# Fitting a nanobody to an NFACT RNA-binding domain

A protein surface made of loops and strand edges, where charged side chains mingle with aromatic and aliphatic ones, poses an awkward chemical problem. A binder has to cover nonpolar surface while giving a partner to any polar group it takes out of water. Here that surface belongs to a bacterial NFACT RNA-binding domain-containing protein, and the binder is a nanobody of 118 residues.

Target sequence, possibly one domain of the protein: MMPEVFEYVLPGDWIVLAGKTDADNDRLSLKIAKSDDWWFHVRGMPGSHVILRAKKGVEPDRETLKRAAAIAAYHSKARNGGVVAVSCTQARYVSKPPGAKPGTVSIRKEIVLKVHPGIEER

Starting nanobody: QVQLVETGGGLVQPGGSLKLSCAASGSTSSISTMGWYRQAPGKQRELVATMSVTGLIVSEDSVKGRFTISRDNAKNTVYLQMNSLKPEDTAVYYCNAEDGDDPELEYWGQGTQVTVSS

Folding the sequences together gives this model.
Amino acid sequence: MMPEVFEYVLPGDWIVLAGKTDADNDRLSLKIAKSDDWWFHVRGMPGSHVILRAKKGVEPDRETLKRAAAIAAYHSKARNGGVVAVSCTQARYVSKPPGAKPGTVSIRKEIVLKVHPGIEER
Amino acid sequence: QVQLVETGGGLVQPGGSLKLSCAASGSTSSISTMGWYRQAPGKQRELVATMSVTGLIVSEDSVKGRFTISRDNAKNTVYLQMNSLKPEDTAVYYCNAEDGDDPELEYWGQGTQVTVSS
């Protein structure tokens, strides 16, 4: 079952997917994302789960990671705010605690990126 | 201003359990993420686990499966259930709360000692 997502293409042909509902977020993060994909979510508030698709043999640079984080901030309660802290990790470190509500996950190996919300494709 | 008070620390044998509590008081309406950090003698303070108001958990690898974070938003209280304790879990455990409106503002408790030894 495919989740409903927003899809973005960043410079370098990087694909970003953002979940639309709590159920879409769970499917995206736990079923669709591959182990080396990058995962993003605003810190401490409601927002979409965002996946940056990994490329074989290529690491995203920090600018690419920050652009994906900015999309996560855009798809959050902080959309119209200033600088927002965004959690970042790889999908292998994202898991569903037993009994957790839809859209709620546990993560490890967190990196925090501070970004302005926004979408800068192309 | 927000004050954080930790309780539940103590001395326990290896394999034992403790439950830490941290209650926030004062101007608590903007608190977002709450959680636990620890610092052993001679080491840097490290993350143990945090939980957002919506239930997102961030945790340290070494405690996964043994420690469970939970939270009562109505009481502005965060808990840490620590099971299967090991001597390497010995540390001062600090409660932390982050402000949801100001990303540079956070609060710390004074800490509670957890000692795991025979």

All structures and binding outcomes here are computed, and none has been measured. Residues are numbered sequentially along each chain, without an antibody numbering scheme. The starting design, which cannot be placed reliably on the target, serves as the first best design so far.

## Trial 1: Position 54

Replacing T with Y at position 54, in the binder's CDR2, seems to diminish predicted affinity. The replacement trades a small hydroxyl-bearing side chain for a large aromatic one. Neither version settles into a dependable pose, so contacts cannot explain the difference. T54 stays.

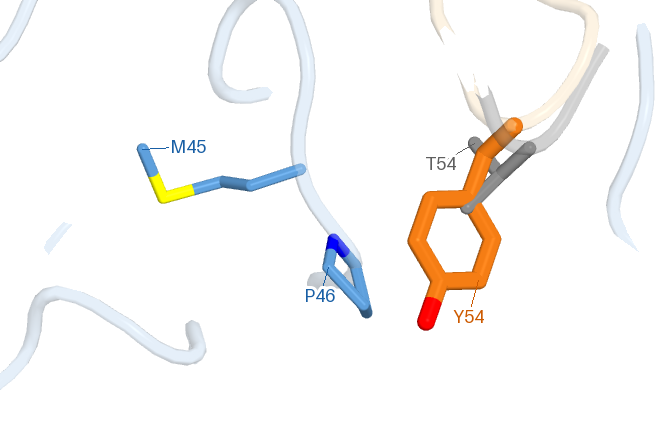
T to Y at binder position 54 near target M45 and P46, with the old side chain gray, the new one orange and target residues blue. Throughout, dashed lines are the polar contacts of just the one model drawn; a bond that most other predictions lack is treated as absent in the text.

## Trial 2: Position 56

If L to F at position 56 is tested, it is expected to come out ahead of the starting design. A credible pose now appears, with this CDR2 ring lying against target W39, H41, H49, G103, T104 and V105. A flat hydrophobic ring plausibly suits these aromatic neighbors and the adjoining loop better than branched leucine does. F56 is carried forward.

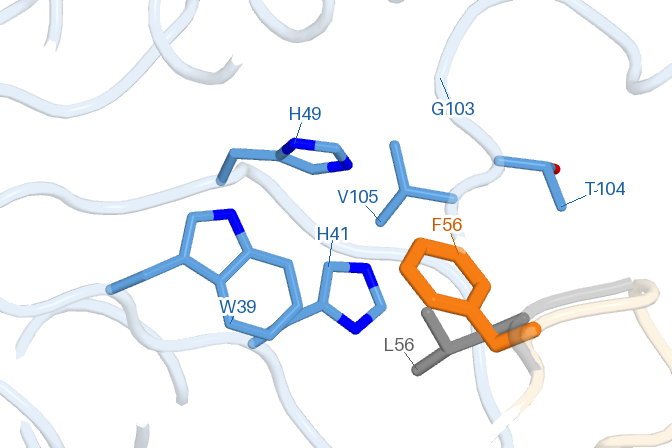
L to F at binder position 56, with target W39, H41, H49, G103, T104 and V105.

## Trial 3: Position 57

If the binder undergoes I to D at position 57, its complex is predicted to form far less readily. I57, in CDR2, makes backbone-to-backbone hydrogen bonds with target V105 and I107 and rests against S106. With aspartate, no reliable pose remains. Its backbone could in principle make the same bonds, but a charged side chain with little liking for extended strands probably unsettles the pairing. I57 stays.

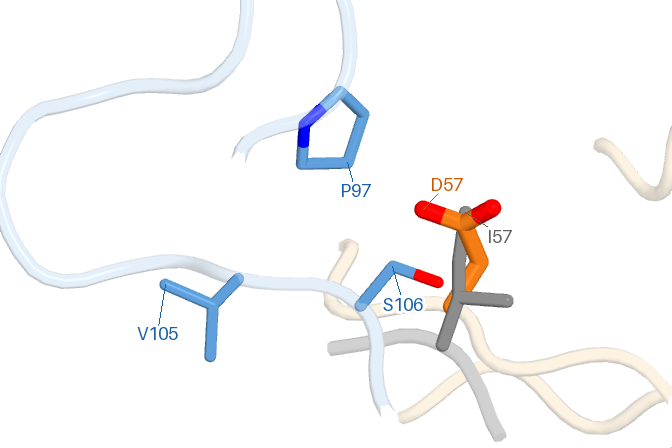
I to D at binder position 57, laid onto the earlier design's pose, with target P97, V105 and S106.

## Trial 4: Positions 33 and 59

With T to I at position 33 and S to V at position 59 in place, predicted binding is much stronger than for the best design so far. In CDR1, T33 only grazes target R43 and G44, whereas I33 packs against them. In CDR2, V59 keeps the backbone hydrogen bond with target I107 and adds contact with R108. Binder S52 loosens its contact with target G44.

Arginine has a hydrocarbon stem beneath its charged tip, which may be why nonpolar neighbors suit it. The credit cannot be divided between the replacements, and both are kept.

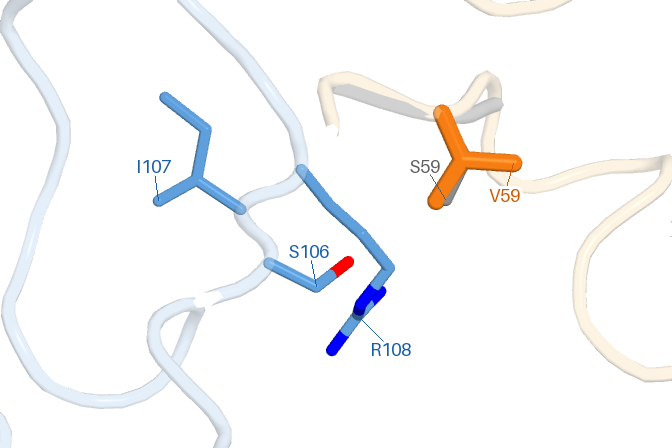
S to V at binder position 59, with target S106, I107 and R108.

## Trial 5: Position 55

The variant with G to P at position 55 is predicted to leave the binder far less able to bind. G55, in CDR2, only brushes target T104 and V105, yet proline leaves no trustworthy pose. Glycine permits backbone angles that proline forbids, so the likely cost is a distorted loop right beside binder F56. G55 is retained.

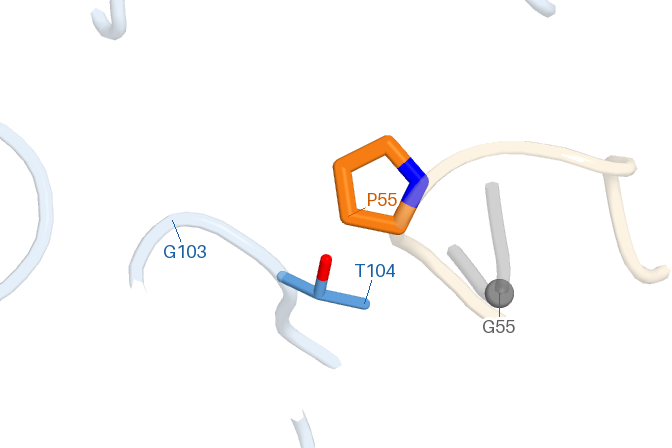
G to P at binder position 55, laid onto the earlier design's pose, with target G103 and T104.

## Trial 6: Position 58

Replacing V with I at position 58 seems to lower predicted affinity. Both side chains reach from CDR2 to target I107 and E110, so the contacts offer no clear explanation. The extra carbon may crowd a space that valine already fills. V58 stays.

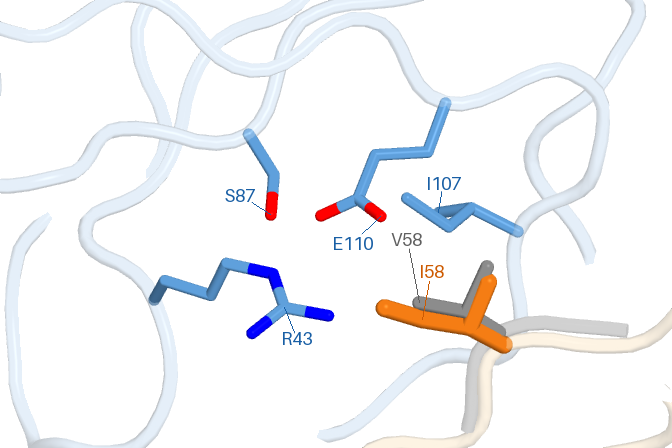
V to I at binder position 58, with target R43, S87, I107 and E110.

## Trial 7: Positions 33 and 52

If I to Q at position 33 and S to G at position 52 are tested together, they should come out behind the best design so far in predicted binding. Q33 still lies against target R43 and G44 and adds a hydrogen bond to the G44 backbone. G52, in CDR2, skims target G44 much as serine does. Elsewhere, binder P103 gains contact with target V83, while binder T54 loses its backbone hydrogen bond to target T104.

A new hydrogen bond therefore does not guarantee a better design. Either replacement could be responsible, and neither is kept.

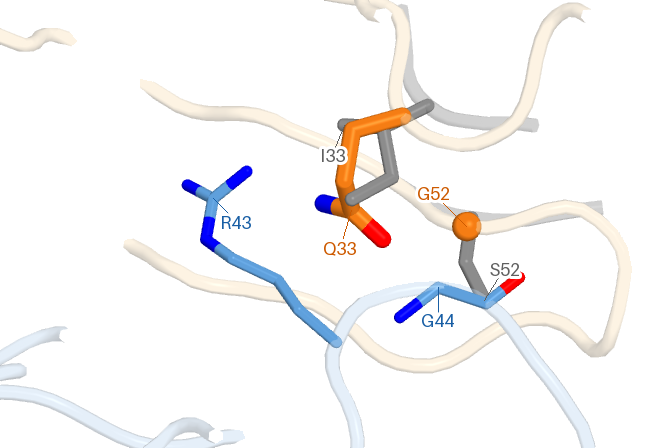
I to Q at binder position 33 and S to G at position 52, with target R43 and G44.

## Trial 8: Position 56

If the binder undergoes F to W at position 56, the modelled complex forms far less readily. Phenylalanine sits between the target's W39, H41 and H49 and its G103 to V105 loop, but tryptophan yields no convincing pose. The double ring is probably too large for that space, suggesting that shape matters as well as aromatic character. F56 stays.

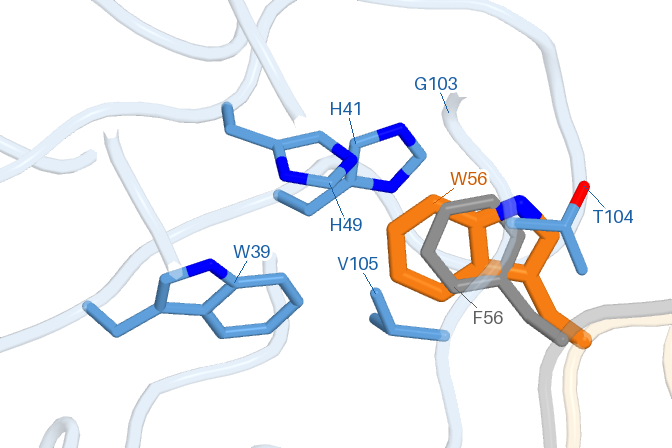
F to W at binder position 56, with target W39, H41, H49, G103, T104 and V105.

## Trial 9: Position 59

With V to R at position 59 in place, predicted binding is weaker than for the best design so far. R59 preserves the backbone bond with target I107 and the contact with R108, but brings its own positive charge close to that arginine. In the binder's framework, D61 gains contact with target R108 and K64 loses it. Repulsion between like charges is the likely penalty, and V59 remains.

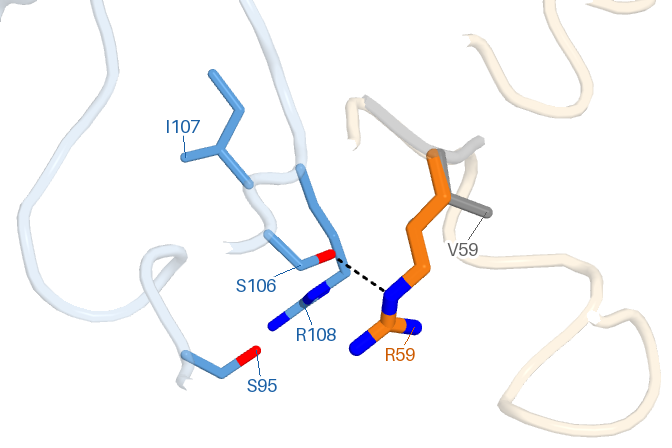
V to R at binder position 59, with target S95, S106, I107 and R108.

## Trial 10: Positions 56 and 103

The variant with F to Q at position 56 and P to M at position 103 is predicted to be less able to bind. Q56 hydrogen-bonds to the backbone of target G103 and V105 and still touches H41 and T104, but gives up the ring's contacts with W39 and H49. In CDR3, binder P103 only skirts target V83, A85 and K114, whereas M103 packs against V83 and K114. Binder S52 also gains contact with target G44.

Lost aromatic packing may outweigh these gains, although the two replacements are not tested separately. Both are dropped.

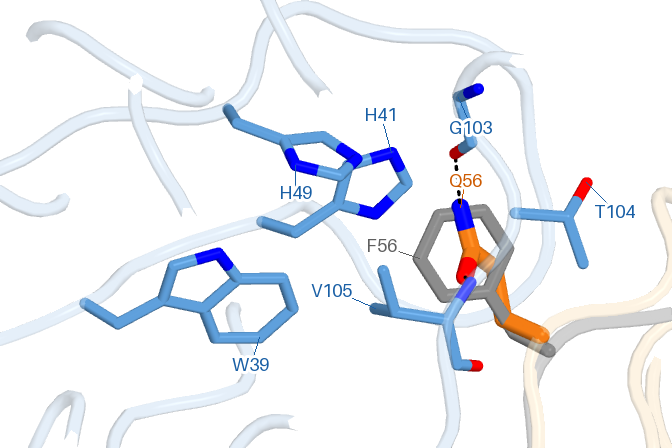
F to Q at binder position 56, with target W39, H41, H49, G103, T104 and V105.

## Trial 11: Positions 52 and 98

Replacing S with N at position 52 and E with D at position 98 seems to diminish predicted affinity sharply. Beforehand, S52 lightly touches target G44, and E98 in CDR3 forms a salt bridge with target R43. Afterward the pose is uncertain. Aspartate keeps the charge but may lack the reach, while asparagine may crowd the target loop. The causes cannot be separated, and S52 and E98 stay.

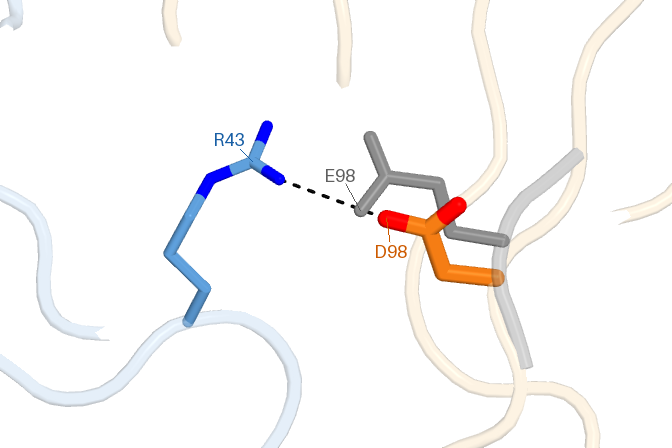
E to D at binder position 98, with target R43.

## Trial 12: Position 32

If S to D at position 32 is tested, it is expected to fall far behind the best design so far. S32, in CDR1, rests on target G44, and the aspartate variant has no dependable pose. Glycine offers only backbone, so a carboxylate pressed against it would probably shed water without finding a compensating charge. S32 is retained.

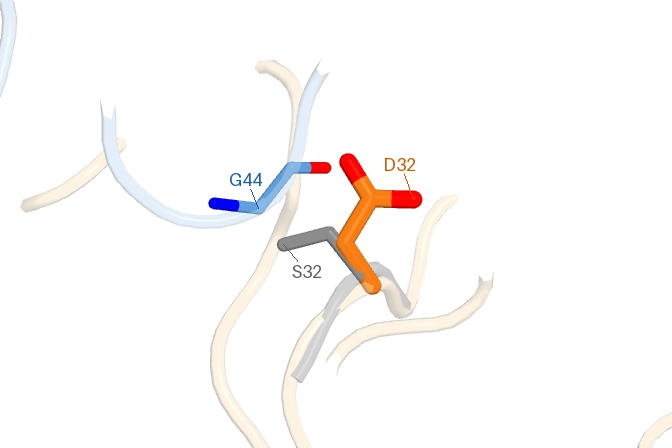
S to D at binder position 32, with target G44.

## Trial 13: Position 54

If the binder now undergoes T to Y at position 54, its complex is predicted to form more readily. T54 touches target P46, while Y54 spreads across G44, M45 and P46 and keeps the backbone hydrogen bond to target T104. Binder S32 gains a hydrogen bond to the target's G44 backbone, and binder F56 loses contact with target H49.

The same replacement does worse in trial 1, before the binder has I33, F56 and V59. The ring presumably pays off only once the rest of the interface holds it over this loop. Y54 is carried forward.

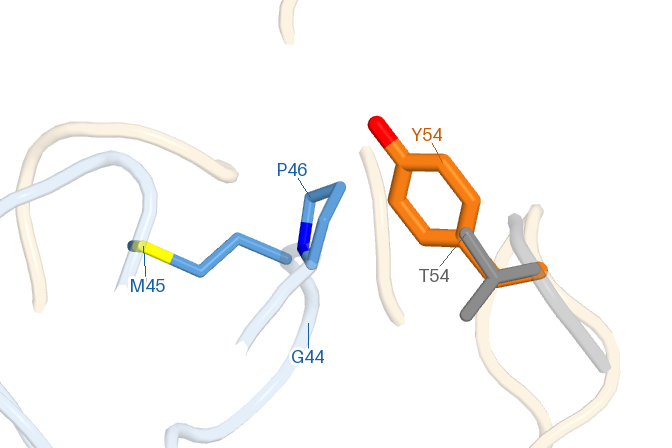
T to Y at binder position 54, with target G44, M45 and P46.

## Trial 14: Position 59

With V to L at position 59 in place, predicted binding is about the same as for the best design so far. Leucine keeps the backbone bond with target I107 but no longer packs against R108. That side-chain contact thus appears dispensable, at least when the residue stays nonpolar. With nothing gained, V59 remains.

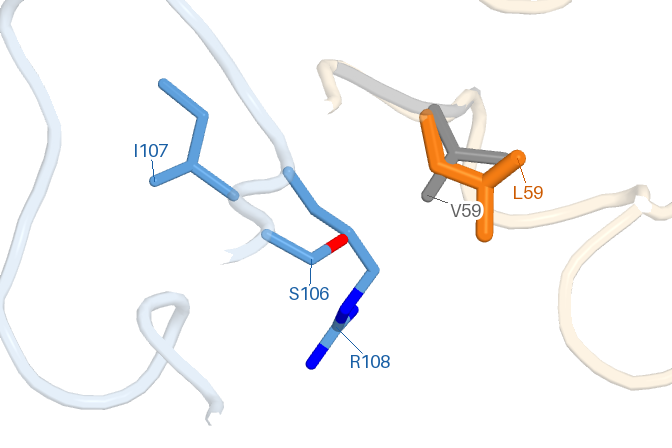
V to L at binder position 59, with target S106, I107 and R108.

## Trial 15: Position 32

The variant with S to G at position 32 is predicted to leave the binder about as able to bind. Serine touches target G44 and hydrogen-bonds to its backbone, while glycine makes no lasting contact with the target. Read alongside trial 12, this suggests that staying small and uncharged matters more here than the hydrogen bond. S32 stays.

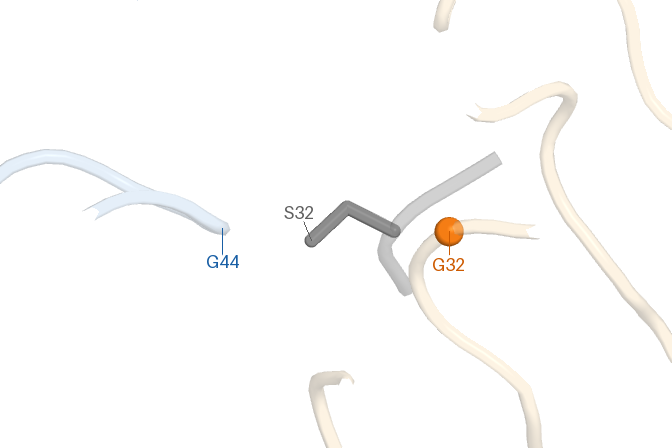
S to G at binder position 32, with target G44.

## Trial 16: Position 33

Replacing I with N at position 33 seems to cut predicted affinity greatly. I33 packs against target R43 and G44, which N33 scarcely reaches. Binder S32 also loses its hydrogen bond to the target's G44 backbone, and binder F56 loses contact with target W39. Since only one residue changes, isoleucine's nonpolar bulk may well help seat the wider interface. I33 is retained.

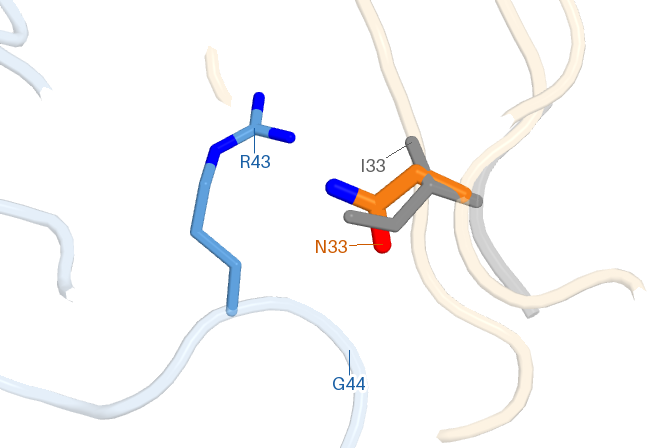
I to N at binder position 33, with target R43 and G44.

## Trial 17: Positions 56 and 58

If F to I at position 56 and V to Q at position 58 are tested together, they are expected to come out far behind the best design so far. F56 lies against target W39, H41, T104 and V105, and V58 against target I107 and E110. The variant cannot be placed with confidence. Losing the flat ring and putting a polar amide beside target I107 could each hurt, but their shares are unknown. Neither replacement is kept.

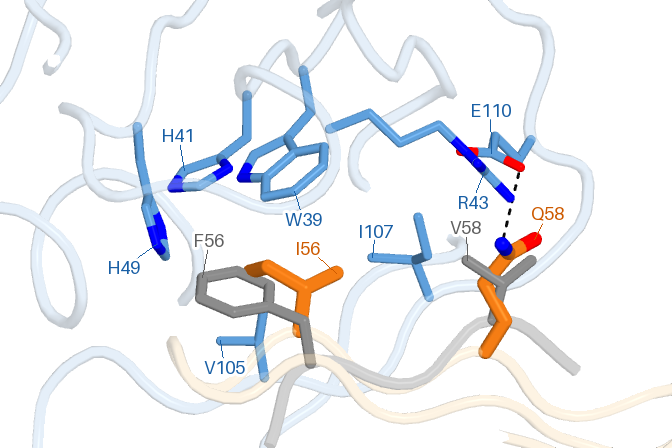
F to I at binder position 56 and V to Q at position 58, with target W39, H41, R43, H49, V105, I107 and E110.

## What this target wants from a binder

The best design overall comes from trial 13 and carries T to I at position 33, T to Y at position 54, L to F at position 56 and S to V at position 59. It has a confidently modelled interface and is predicted to bind far better than the starting nanobody.

Final sequence: QVQLVETGGGLVQPGGSLKLSCAASGSTSSISIMGWYRQAPGKQRELVATMSVYGFIVVEDSVKGRFTISRDNAKNTVYLQMNSLKPEDTAVYYCNAEDGDDPELEYWGQGTQVTVSS

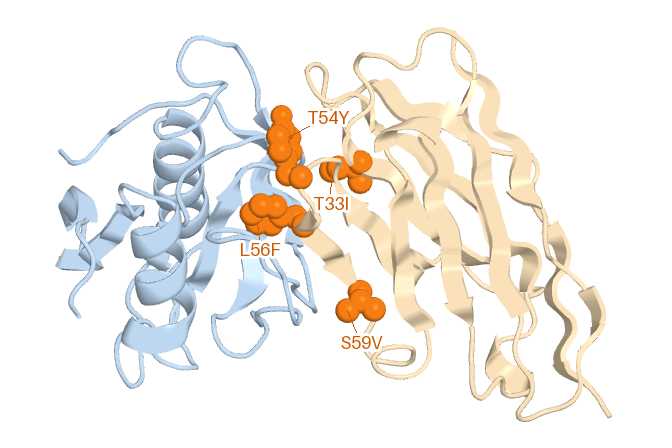
The whole final complex, with the target pale blue, the binder pale orange and the side chains that differ from the start as orange spheres.

The predictions favor an interface centered on CDR2. Binder F56 sets a single aromatic ring against target W39, H41, T104 and V105. Binder I57 and V59 pair backbone to backbone with the target's V105 to I107 stretch, with compact V58 between them and flexible G55 just upstream. Position 59 accepts either V or L.

At the target's R43 to P46 loop, the predictions favor nonpolar I at binder position 33, a small uncharged residue at 32, and Y at 54 once the other contacts are established. Acidic binder residues meet the surrounding positive charges: E98 with target R43, D61 with target R108 and K109, and E104 with target K114. None of these salt bridges is tested alone.

The predictions argue against D at binder positions 32 and 57, N at 33, P at 55, larger side chains such as W at 56 and I at 58, and a positive charge at 59. Throughout, they tend to favor well-fitted nonpolar packing and intact backbone pairing over extra side-chain hydrogen bonds.